The starting design was an 84-residue minibinder of three helices, modelled against ribonuclease P protein subunit p14 from *Pelobates fuscus*, a protein component of the enzyme that trims precursor tRNAs. Every structure and every binding effect described here was computed; nothing was measured in a laboratory.

Target sequence: MREQSNVPEPSSYERVVMKNFSEYHYMKIQLVFQEERIQLNAAQFKLLIVTALKTLHGEVGASFPLDLLKYDEKTLCAILRISSSGLVKLWTALTLLGQYQSRECAVRVIQTSPFLLALAGNSRELDLG
Starting binder sequence: HHHEEEEEERIFEEFLEDIKKLEKALERLIRKRKKKLKSGGGGNKKKKKKEMWLLSLRLQNARRNLEERYEIFEEMFQEYRRRQ

Predicted complex (target, then binder):
Amino acid sequence: MREQSNVPEPSSYERVVMKNFSEYHYMKIQLVFQEERIQLNAAQFKLLIVTALKTLHGEVGASFPLDLLKYDEKTLCAILRISSSGLVKLWTALTLLGQYQSRECAVRVIQTSPFLLALAGNSRELDLG
Amino acid sequence: HHHEEEEEERIFEEFLEDIKKLEKALERLIRKRKKKLKSGGGGNKKKKKKEMWLLSLRLQNARRNLEERYEIFEEMFQEYRRRQ
């Protein structure tokens, strides 16, 4: 008898994404504005991203856990964590994000990984350049 | 259960709709780039250069995203067929 849990079988999308042994994926990003330095605190930065998800995907966007793990207010660089099933939708929302408060912007997706250490550990991105 | 098949079809449909949104966005960005290249603009050259750089970044992001989406869709379709 295969009655071991109430957890539903993963969808084809989840199986493809979860082949990396992870419930979560991490993204390193940078928000870039056309105009001179625009400052956002961590709460504003996260709200901008959550709003982009909700605007594009509605209720589905609200269902993905999203965490802002690191954020640098000077450079607008961040490390995000999202459920693996939400990674592609997050990437789409960031790709389509082109304005904040009527100011032209873009998100540079620097790296994605199922492993946080690949984004912050001994990677060459930690070398000062 | 046919409930599971209906849910899988809905997931495929949502994925394809997201792809269409990205394709439309890419087309809009390409047209915007062409329009900015044609405008003579006697304004601030540094501002126009920054605008074009930002637009190129958005175009690159959209192209990379679409390529990844097409690859994931193909893998989703193959996994779905293996389960049939």
């Amino acid at each position: 008898m295969r009655e071991q849990s109430n957890v539903p079988e993963p969808s084809s999308y989840e199986r493809v994404v979860m082949k990396n042994f992870s419930e979560y994926h991490y993204m390193k990003i940078q928000l870039v504005f056309q105009e001179e330095r625009i400052q956002l605190n961590a709460a504003q930065f996260k709200l901008l991203i959550v709003t982009a998800l909700k605007t594009l995907h509605g209720e589905v966007g609200a269902s993905f856990p999203l965490d802002l793990l690191k954020y640098d207010e000077k450079t607008l660089c961040a490390i995000l964590r999202i459920s693996s099933s939400g990674l592609v939708k997050l990437w789409t929302a960031l790709t389509l994000l082109g304005q904040y408060q009527s100011r032209e912007c873009a998100v540079r997706v620097i790296q994605t990984s199922p492993f946080l250490l690949a984004l912050a550990g001994n990677s060459r991105e930690l070398d000062l350049g | 259960h046919h409930h599971e098949e209906e849910e899988e079809e809905r997931i495929f449909e949502e994925f394809l709709e997201d792809i269409k949104k990205l394709e439309k966005a890419l087309e809009r960005l390409i047209r915007k780039r062409k329009k900015k290249l044609k405008s003579g603009g006697g304004g601030n050259k540094k501002k126009k250069k920054k605008e074009m750089w930002l637009l190129s970044l958005r175009l690159q992001n959209a192209r990379r995203n679409l390529e990844e989406r097409y690859e994931i869709f193909e893998e989703m379709f193959q996994e779905y067929r293996r389960r049939q």

In the starting model, helix 2 of the binder ran along the target's strands. Its W53, L54 and L57 lay against target V32, A106 and R108, while N61 and N65 reached polar groups near target V107, W91 and T95. From helix 1, L22 packed against target T92, T95 and L96, and F15 against target V88 and Y13. Helix 3 contributed mostly charge, with E75 and E79 pairing with target K19 and R15. Each variant below was built on the best design so far and compared with it.

The first variant combined four substitutions: A25S on helix 1, and N61D, N65Q and E68D on helix 2. Applied to this binder together, they were predicted to be strongly detrimental to binding the target. Beforehand, N61 hydrogen-bonded to the backbone of target V107, N65 packed on target W91 and hydrogen-bonded to its backbone and to T95, E68 also lay against W91, and A25 only grazed L96. The variant could not be placed reliably, so its new contacts cannot be read. Putting a charge where the neutral N61 had been may have hurt, but the four changes were not separated. The starting design remained the best so far.

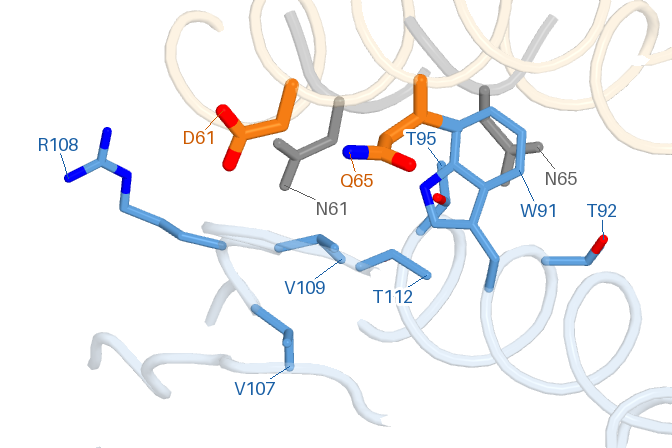
Close-up of N65Q and N61D, with old side chains gray, new ones orange and target residues blue, including W91, T95, V107 and V109. The close-ups each come from a single predicted structure, whose polar contacts are dashed; some don't hold up in repeat predictions, and the text doesn't count them.

The next variant carried W53Y, on helix 2. Its predicted annotation was affinity-neutral. W53 had packed on target V32; Y53 made only light contact with V32 and R108, and the binder settled slightly differently. L57 gained packing on V32, and R58 a hydrogen bond to the backbone of T95, while L22 lost its packing on T95 and N65 its hydrogen bonds to T95 and the W91 backbone. Both side chains are aromatic, and the gains and losses may roughly have cancelled. The substitution was not kept.

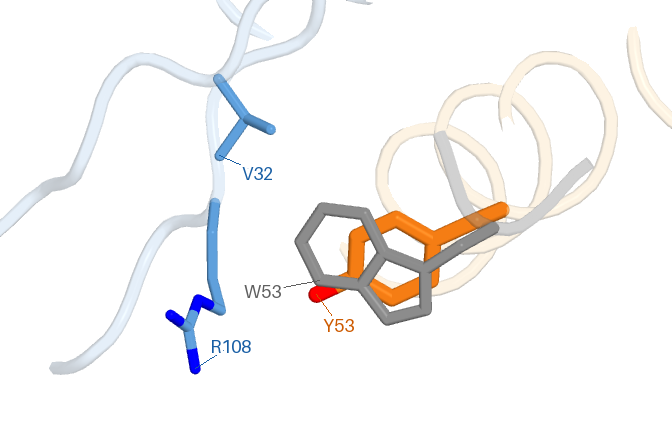
Close-up of W53Y beside target V32 and R108.

L22H was then tried on helix 1. In comparison to the best design so far, the binder carrying it showed a large predicted loss of affinity for the target. L22 had packed on target T92, T95 and L96, a patch made up largely of nonpolar surface. The histidine variant had no dependable placement, so its replacement contacts are unknown. A likely reason is that a polar ring is a poor substitute for a greasy side chain here. Leucine stayed.

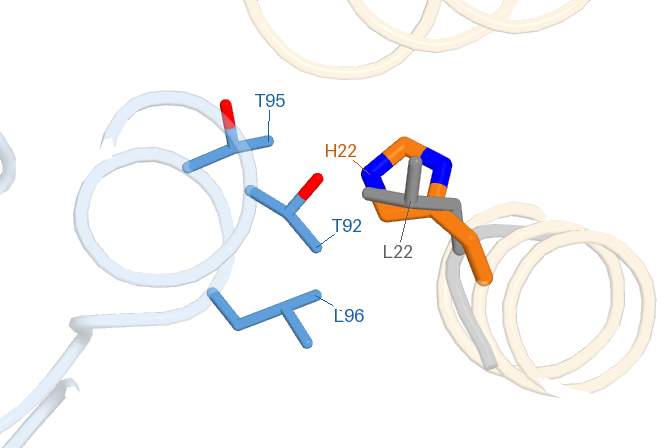
Close-up of L22H, with the variant laid onto the earlier design's pose, near target T92, T95 and L96.

K50R changed the residue near the start of helix 2. Judged against the best design so far, the variant's predicted hold on the target was firmer. K50 had only packed on target Q34. R50 kept that packing and added side-chain hydrogen bonds to the backbone of F33 and Q34. Arginine's larger, flat charged group can form several hydrogen bonds at once, which plausibly explains the gain. K50R was carried forward.

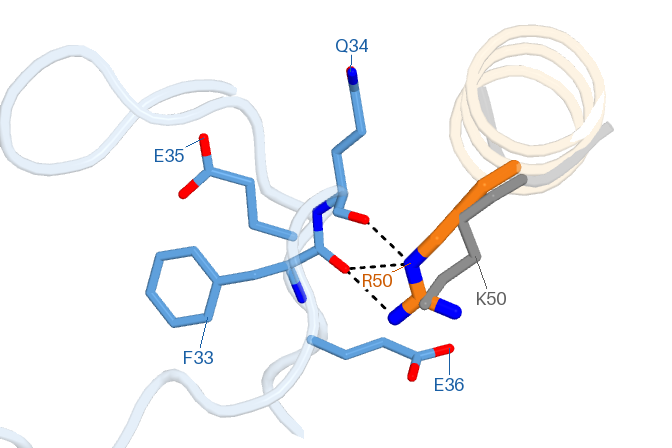
Close-up of K50R beside target F33, Q34, E35 and E36.

The same position was then changed again, with R50W. Applied to this binder, it was predicted to be strongly detrimental to binding the target. W50 packed on target F33 and Q34, but the hydrogen bonds to their backbone were gone. Nearby, binder E51 lost its hydrogen bond to and packing on Q34 and came close to target E104, a like charge, while binder K32 lost its salt bridge with E104. Added aromatic surface apparently did not make up for the lost polar contacts. R50 was retained.

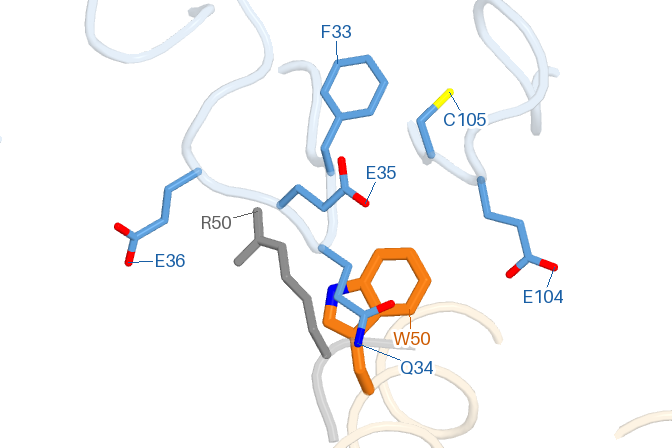
Close-up of R50W beside target F33, Q34, E35, E36, E104 and C105.

R50L tested a smaller nonpolar side chain at that position. Its predicted annotation was strongly affinity-reducing. L50 still packed on target Q34, but it could not form the hydrogen bonds to the backbone of F33 and Q34. The binder also shifted: L22 lost its packing on T92 and T95, K32 lost its salt bridge with E104, and binder K21 moved near target K89, a like charge. As with tryptophan, the missing polar reach is the simplest explanation. R50 stayed in place.

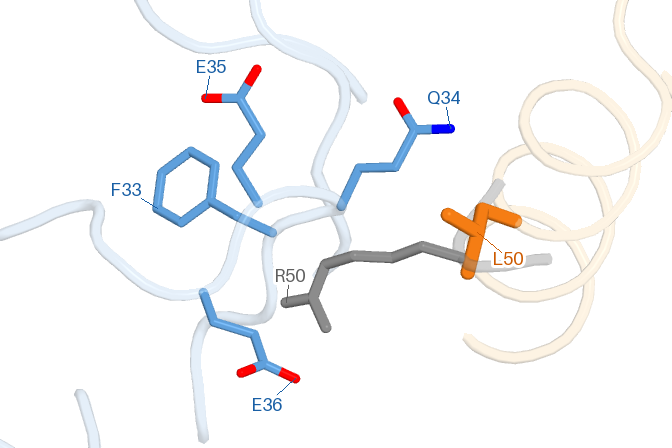
Close-up of R50L beside target F33, Q34, E35 and E36.

The next variant joined four substitutions: G40R in the loop between helices 1 and 2, L57I and N65L on helix 2, and E74P on helix 3. In comparison to the best design so far, the binder carrying them showed a predicted gain in affinity for the target. I57 kept the contacts of L57 with target A106 and R108 and added V32. L65 gave up the hydrogen bond of N65 to T95, but packed on V88 as well as W91. Positions 40 and 74 had no steady target contact before or after. Elsewhere, D18 gained packing on V88 and K89, while the salt bridge between K32 and E104 was lost. Greater nonpolar contact may have helped, but no single change can be given the credit. All four were carried forward.

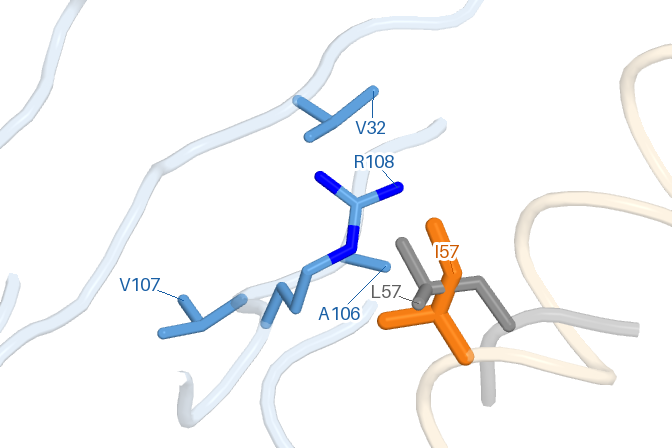
Close-up of L57I beside target V32, A106, V107 and R108.

W53Y was tried again, now in this new background. Judged against the best design so far, the variant's predicted hold on the target was neither firmer nor looser. W53 packed on target V32; Y53 instead formed a hydrogen bond to R108. Exchanging nonpolar contact for a polar one seems to have been an even trade, in keeping with tyrosine's mixed character. W53 was kept.

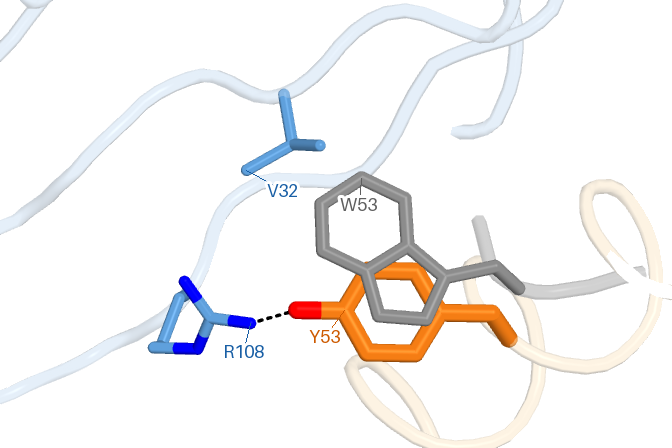
Close-up of W53Y in the new background, beside target V32 and R108.

L29F altered a helix 1 residue at the edge of the interface. Applied to this binder, it was predicted to be detrimental to binding the target. L29 had only grazed target T95, and F29 had no steady contact. A25 lost its packing on L96, though R58 gained a hydrogen bond to the backbone of L97, and I11 and I72 gained packing on target F21 and H25. These contacts do not clearly account for the result; the bulkier ring may have fitted poorly within the binder itself. L29 remained.

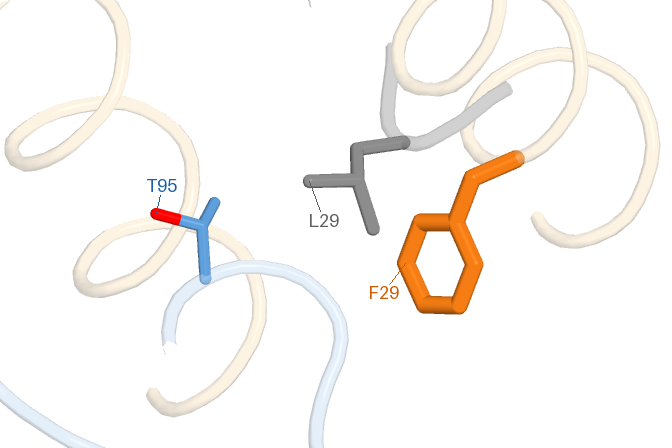
Close-up of L29F beside target T95.

K47R, at the beginning of helix 2, came next. Its predicted annotation was affinity-neutral. The binder's own backbone at this position hydrogen-bonded to target Q34 with either residue. The lysine side chain also packed on Q34, and the arginine did not. Because the backbone contact does not depend on the side chain and the charge was unchanged, little difference would be expected. K47 was left in place.

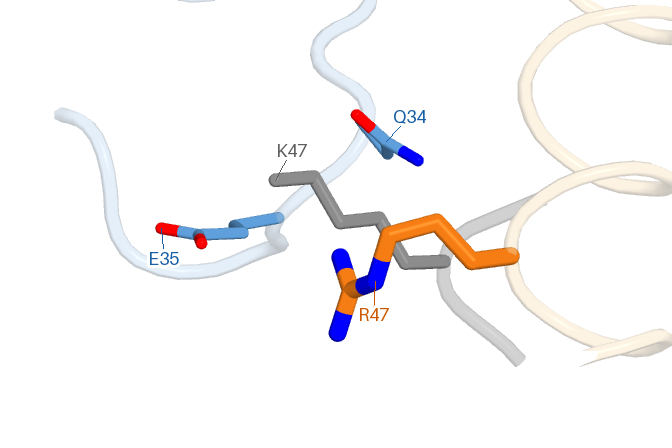
Close-up of K47R beside target Q34 and E35.

R64G removed a whole side chain from helix 2. In comparison to the best design so far, the binder carrying it showed a predicted gain in affinity for the target. R64 had packed on target W91 and hydrogen-bonded to the backbone of V109, whereas G64 merely brushed W91. With a shift in the binder, K21 gained packing on L56 and a hydrogen bond to its backbone, and L22 gained packing on L96. In return, L54 lost V32, and R58 lost A106 and the L96 backbone. Removing the bulk may have allowed the better seating at helix 1, although the contacts do not prove it. R64G was carried forward.

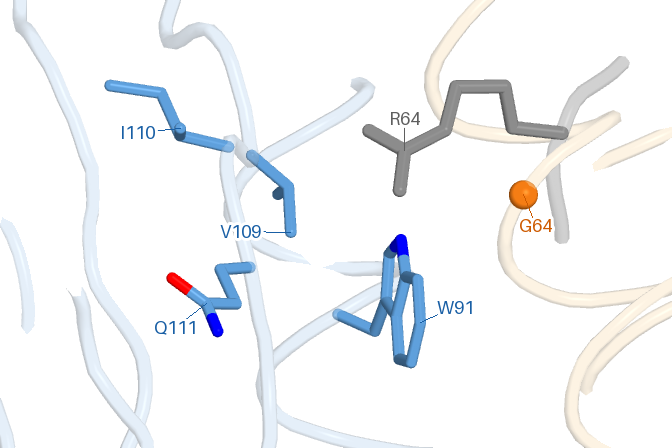
Close-up of R64G beside target W91, V109, I110 and Q111.

L29F was then repeated in the updated design. Judged against the best design so far, the variant's predicted hold on the target was much looser. Neither L29 nor F29 made steady contact with the target. The differences lay elsewhere on helix 1: E14 lost its salt bridge with target K89, and K21 lost both its packing on L56 and its hydrogen bond to that residue's backbone. An indirect effect of the larger ring is plausible. Leucine was retained.

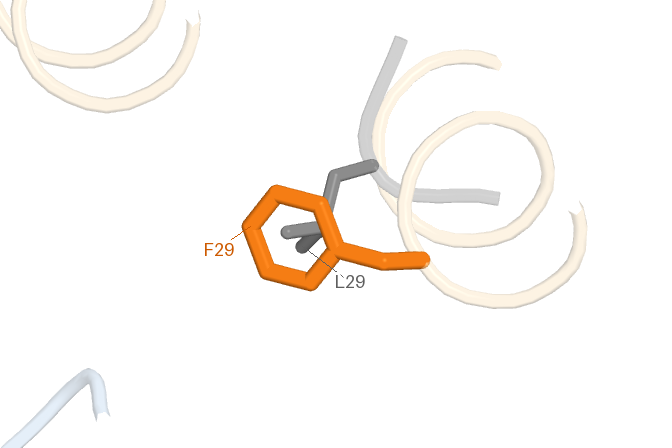
Close-up of L29F in the updated design, where no target residue lies close enough to be drawn.

E51R reversed a charge on helix 2. Applied to this binder, it was predicted to be strongly detrimental to binding the target. E51 sat near target E104, a like charge, and R51 formed a salt bridge with that same residue. Locally this looks favorable, so the direct contact does not explain the outcome. The binder shifted, however, and K21 lost its contacts with L56 while D18 lost its packing on K89, which may have contributed. E51 was kept.

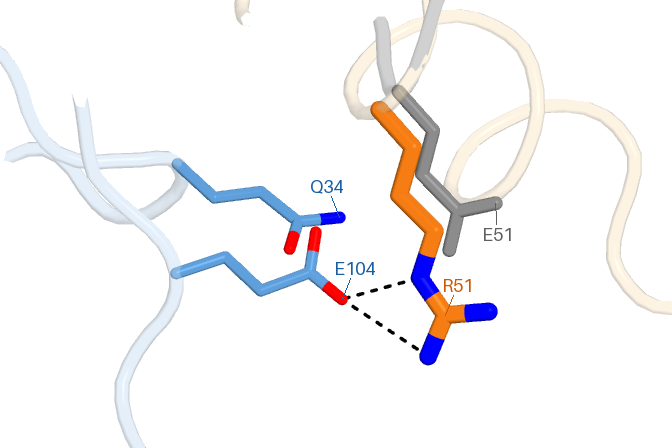
Close-up of E51R beside target Q34 and E104.

Another variant combined F15T and A25G on helix 1 with R58K and E71R on helix 2. Its predicted annotation was strongly affinity-reducing. T15 still touched target V88, but G25 lost the packing of A25 on L96. K58 kept its packing on T95 and hydrogen bonds to the target backbone, though at T95 and L97 rather than L97 and C105. E71 had barely met R15, and R71 did not meet it. Nearby, E14 lost its salt bridge with K89, and D18 its packing on V88 and K89. Smaller side chains at 15 and 25 may have weakened helix 1's grip, but the four changes cannot be separated. None was adopted.

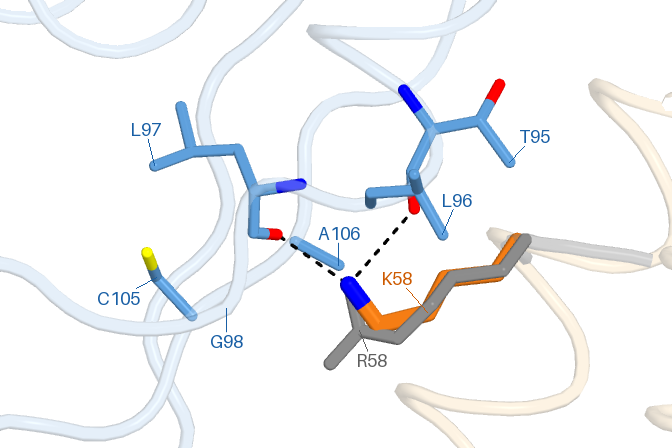
Close-up of R58K beside target T95, L96, L97, G98, C105 and A106.

The next combination was D18E and L26F on helix 1 with R58E and L65F on helix 2. In comparison to the best design so far, the binder carrying them showed a large predicted loss of affinity for the target. Previously, D18 paired with target K89, L26 packed on L96, R58 hydrogen-bonded to the backbone of L97 and C105, and L65 packed on V88 and W91. The variant's placement was too uncertain to show what replaced these contacts. Reversing the charge at R58 is one plausible cause among four. The design was left unchanged.

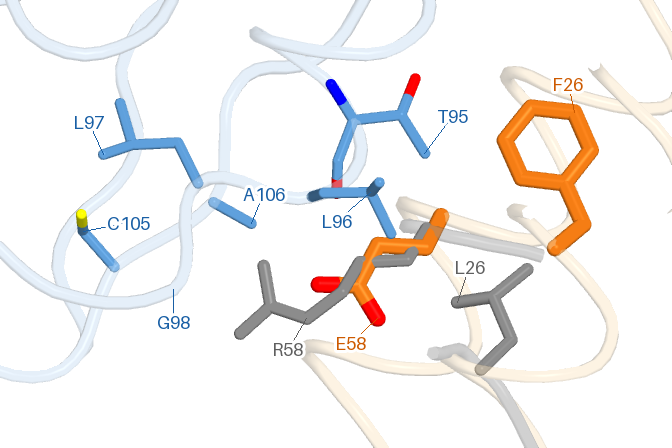
Close-up of R58E and L26F beside target T95, L96, L97, G98, C105 and A106.

L54I changed the shape, but not the size, of a nonpolar residue on helix 2. Judged against the best design so far, the variant's predicted hold on the target was looser. L54 had packed on target E104, C105 and A106; I54 lost C105. Further away, I57 lost V32, R58 its hydrogen bond to the C105 backbone, and K21 its bond to the L56 backbone. Isoleucine's different branching may have suited this spot less well. L54 stayed.

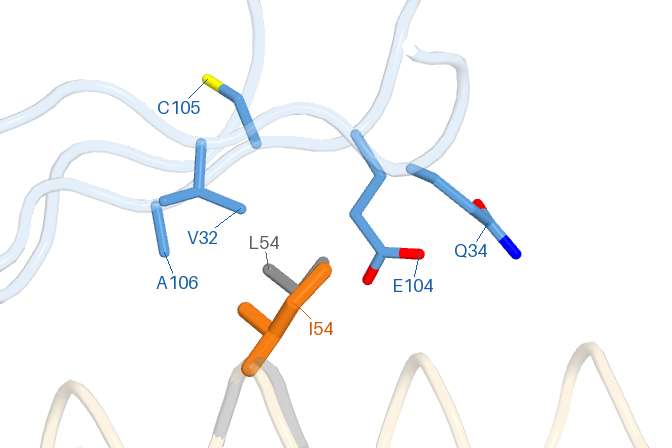
Close-up of L54I beside target V32, Q34, E104, C105 and A106.

D18F replaced an acidic residue on helix 1 with an aromatic one. Applied to this binder, it was predicted to be strongly detrimental to binding the target. D18 had packed on target V88 and K89 and formed a salt bridge with K89. F18 only skimmed T92. E14 also lost its salt bridge with K89, and K21 its contacts with L56. Phenylalanine cannot pair with a lysine's charge, which probably explains much of the loss. D18 was kept.

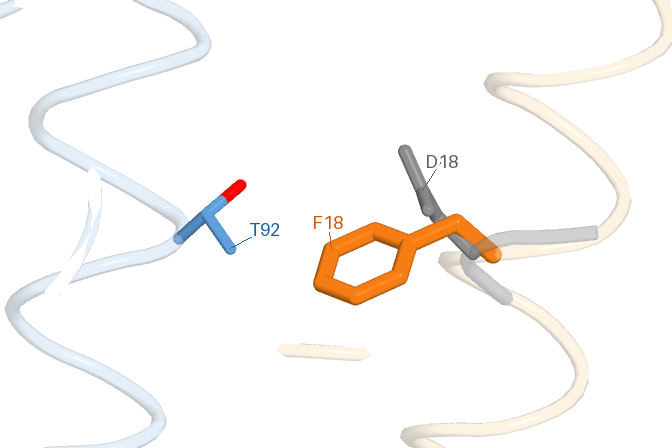
Close-up of D18F, with the old binder laid onto the new pose, near target T92.

K21R, also on helix 1, kept the charge but changed the side chain. Its predicted annotation was affinity-reducing. K21 had packed on target L56 and hydrogen-bonded to its backbone; R21 had no steady contact. The binder shifted, and L22 and L26 both lost their packing on L96. Arginine's bulkier end group may not have fitted where lysine did. K21 was retained.

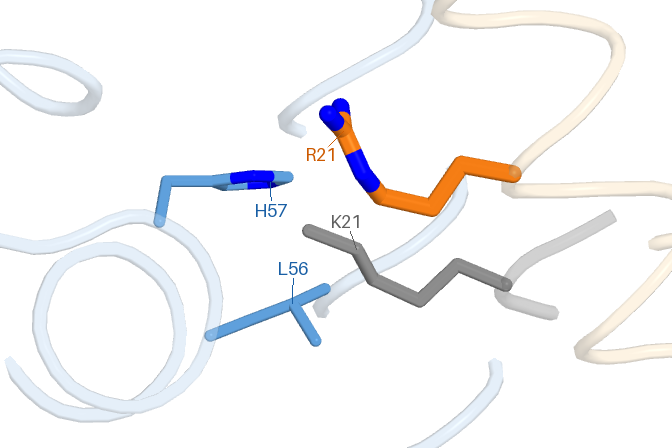
Close-up of K21R beside target L56 and H57.

The overall best design therefore carried K50R, G40R, L57I, N65L, E74P and R64G, and was predicted to bind far more firmly than the starting design.

Final binder sequence: HHHEEEEEERIFEEFLEDIKKLEKALERLIRKRKKKLKSRGGGNKKKKKREMWLLSIRLQNARGLLEERYEIFPEMFQEYRRRQ

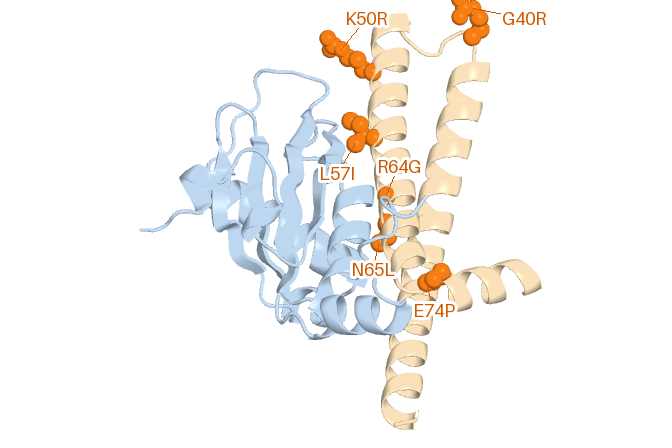
The whole final complex, with the target pale blue, the binder pale orange and the side chains that differ from the start shown as orange spheres.

Taken together, the predictions favor a binder that meets this target with two helices of different character. On helix 1, they favor an acidic residue at 18 to pair with target K89, lysine rather than arginine at 21 to reach L56, and leucine rather than histidine at 22 against T92, T95 and L96. Leucine is also preferred to phenylalanine at 29, even with little target contact there.

On helix 2, arginine at 50 is favored for its hydrogen bonds to the backbone of F33 and Q34; lysine, tryptophan and leucine all fared worse. Position 53 accepts tryptophan or tyrosine, and 47 lysine or arginine. Leucine is preferred to isoleucine at 54, beside E104, C105 and A106. Glycine was better than arginine at 64, so filling every gap is not always favored. Glutamate should stay at 51 despite its acidic neighbor, for reasons the contacts leave open.

Other lessons are less certain because the changes came together. Isoleucine at 57 and leucine at 65 belonged to a favorable group, offering nonpolar contact to V32, A106, V88 and W91. Changes at F15, A25, L26, R58, N61 and E68 appeared only in unfavorable groups, so caution is sensible there, but no single one has been shown to do harm.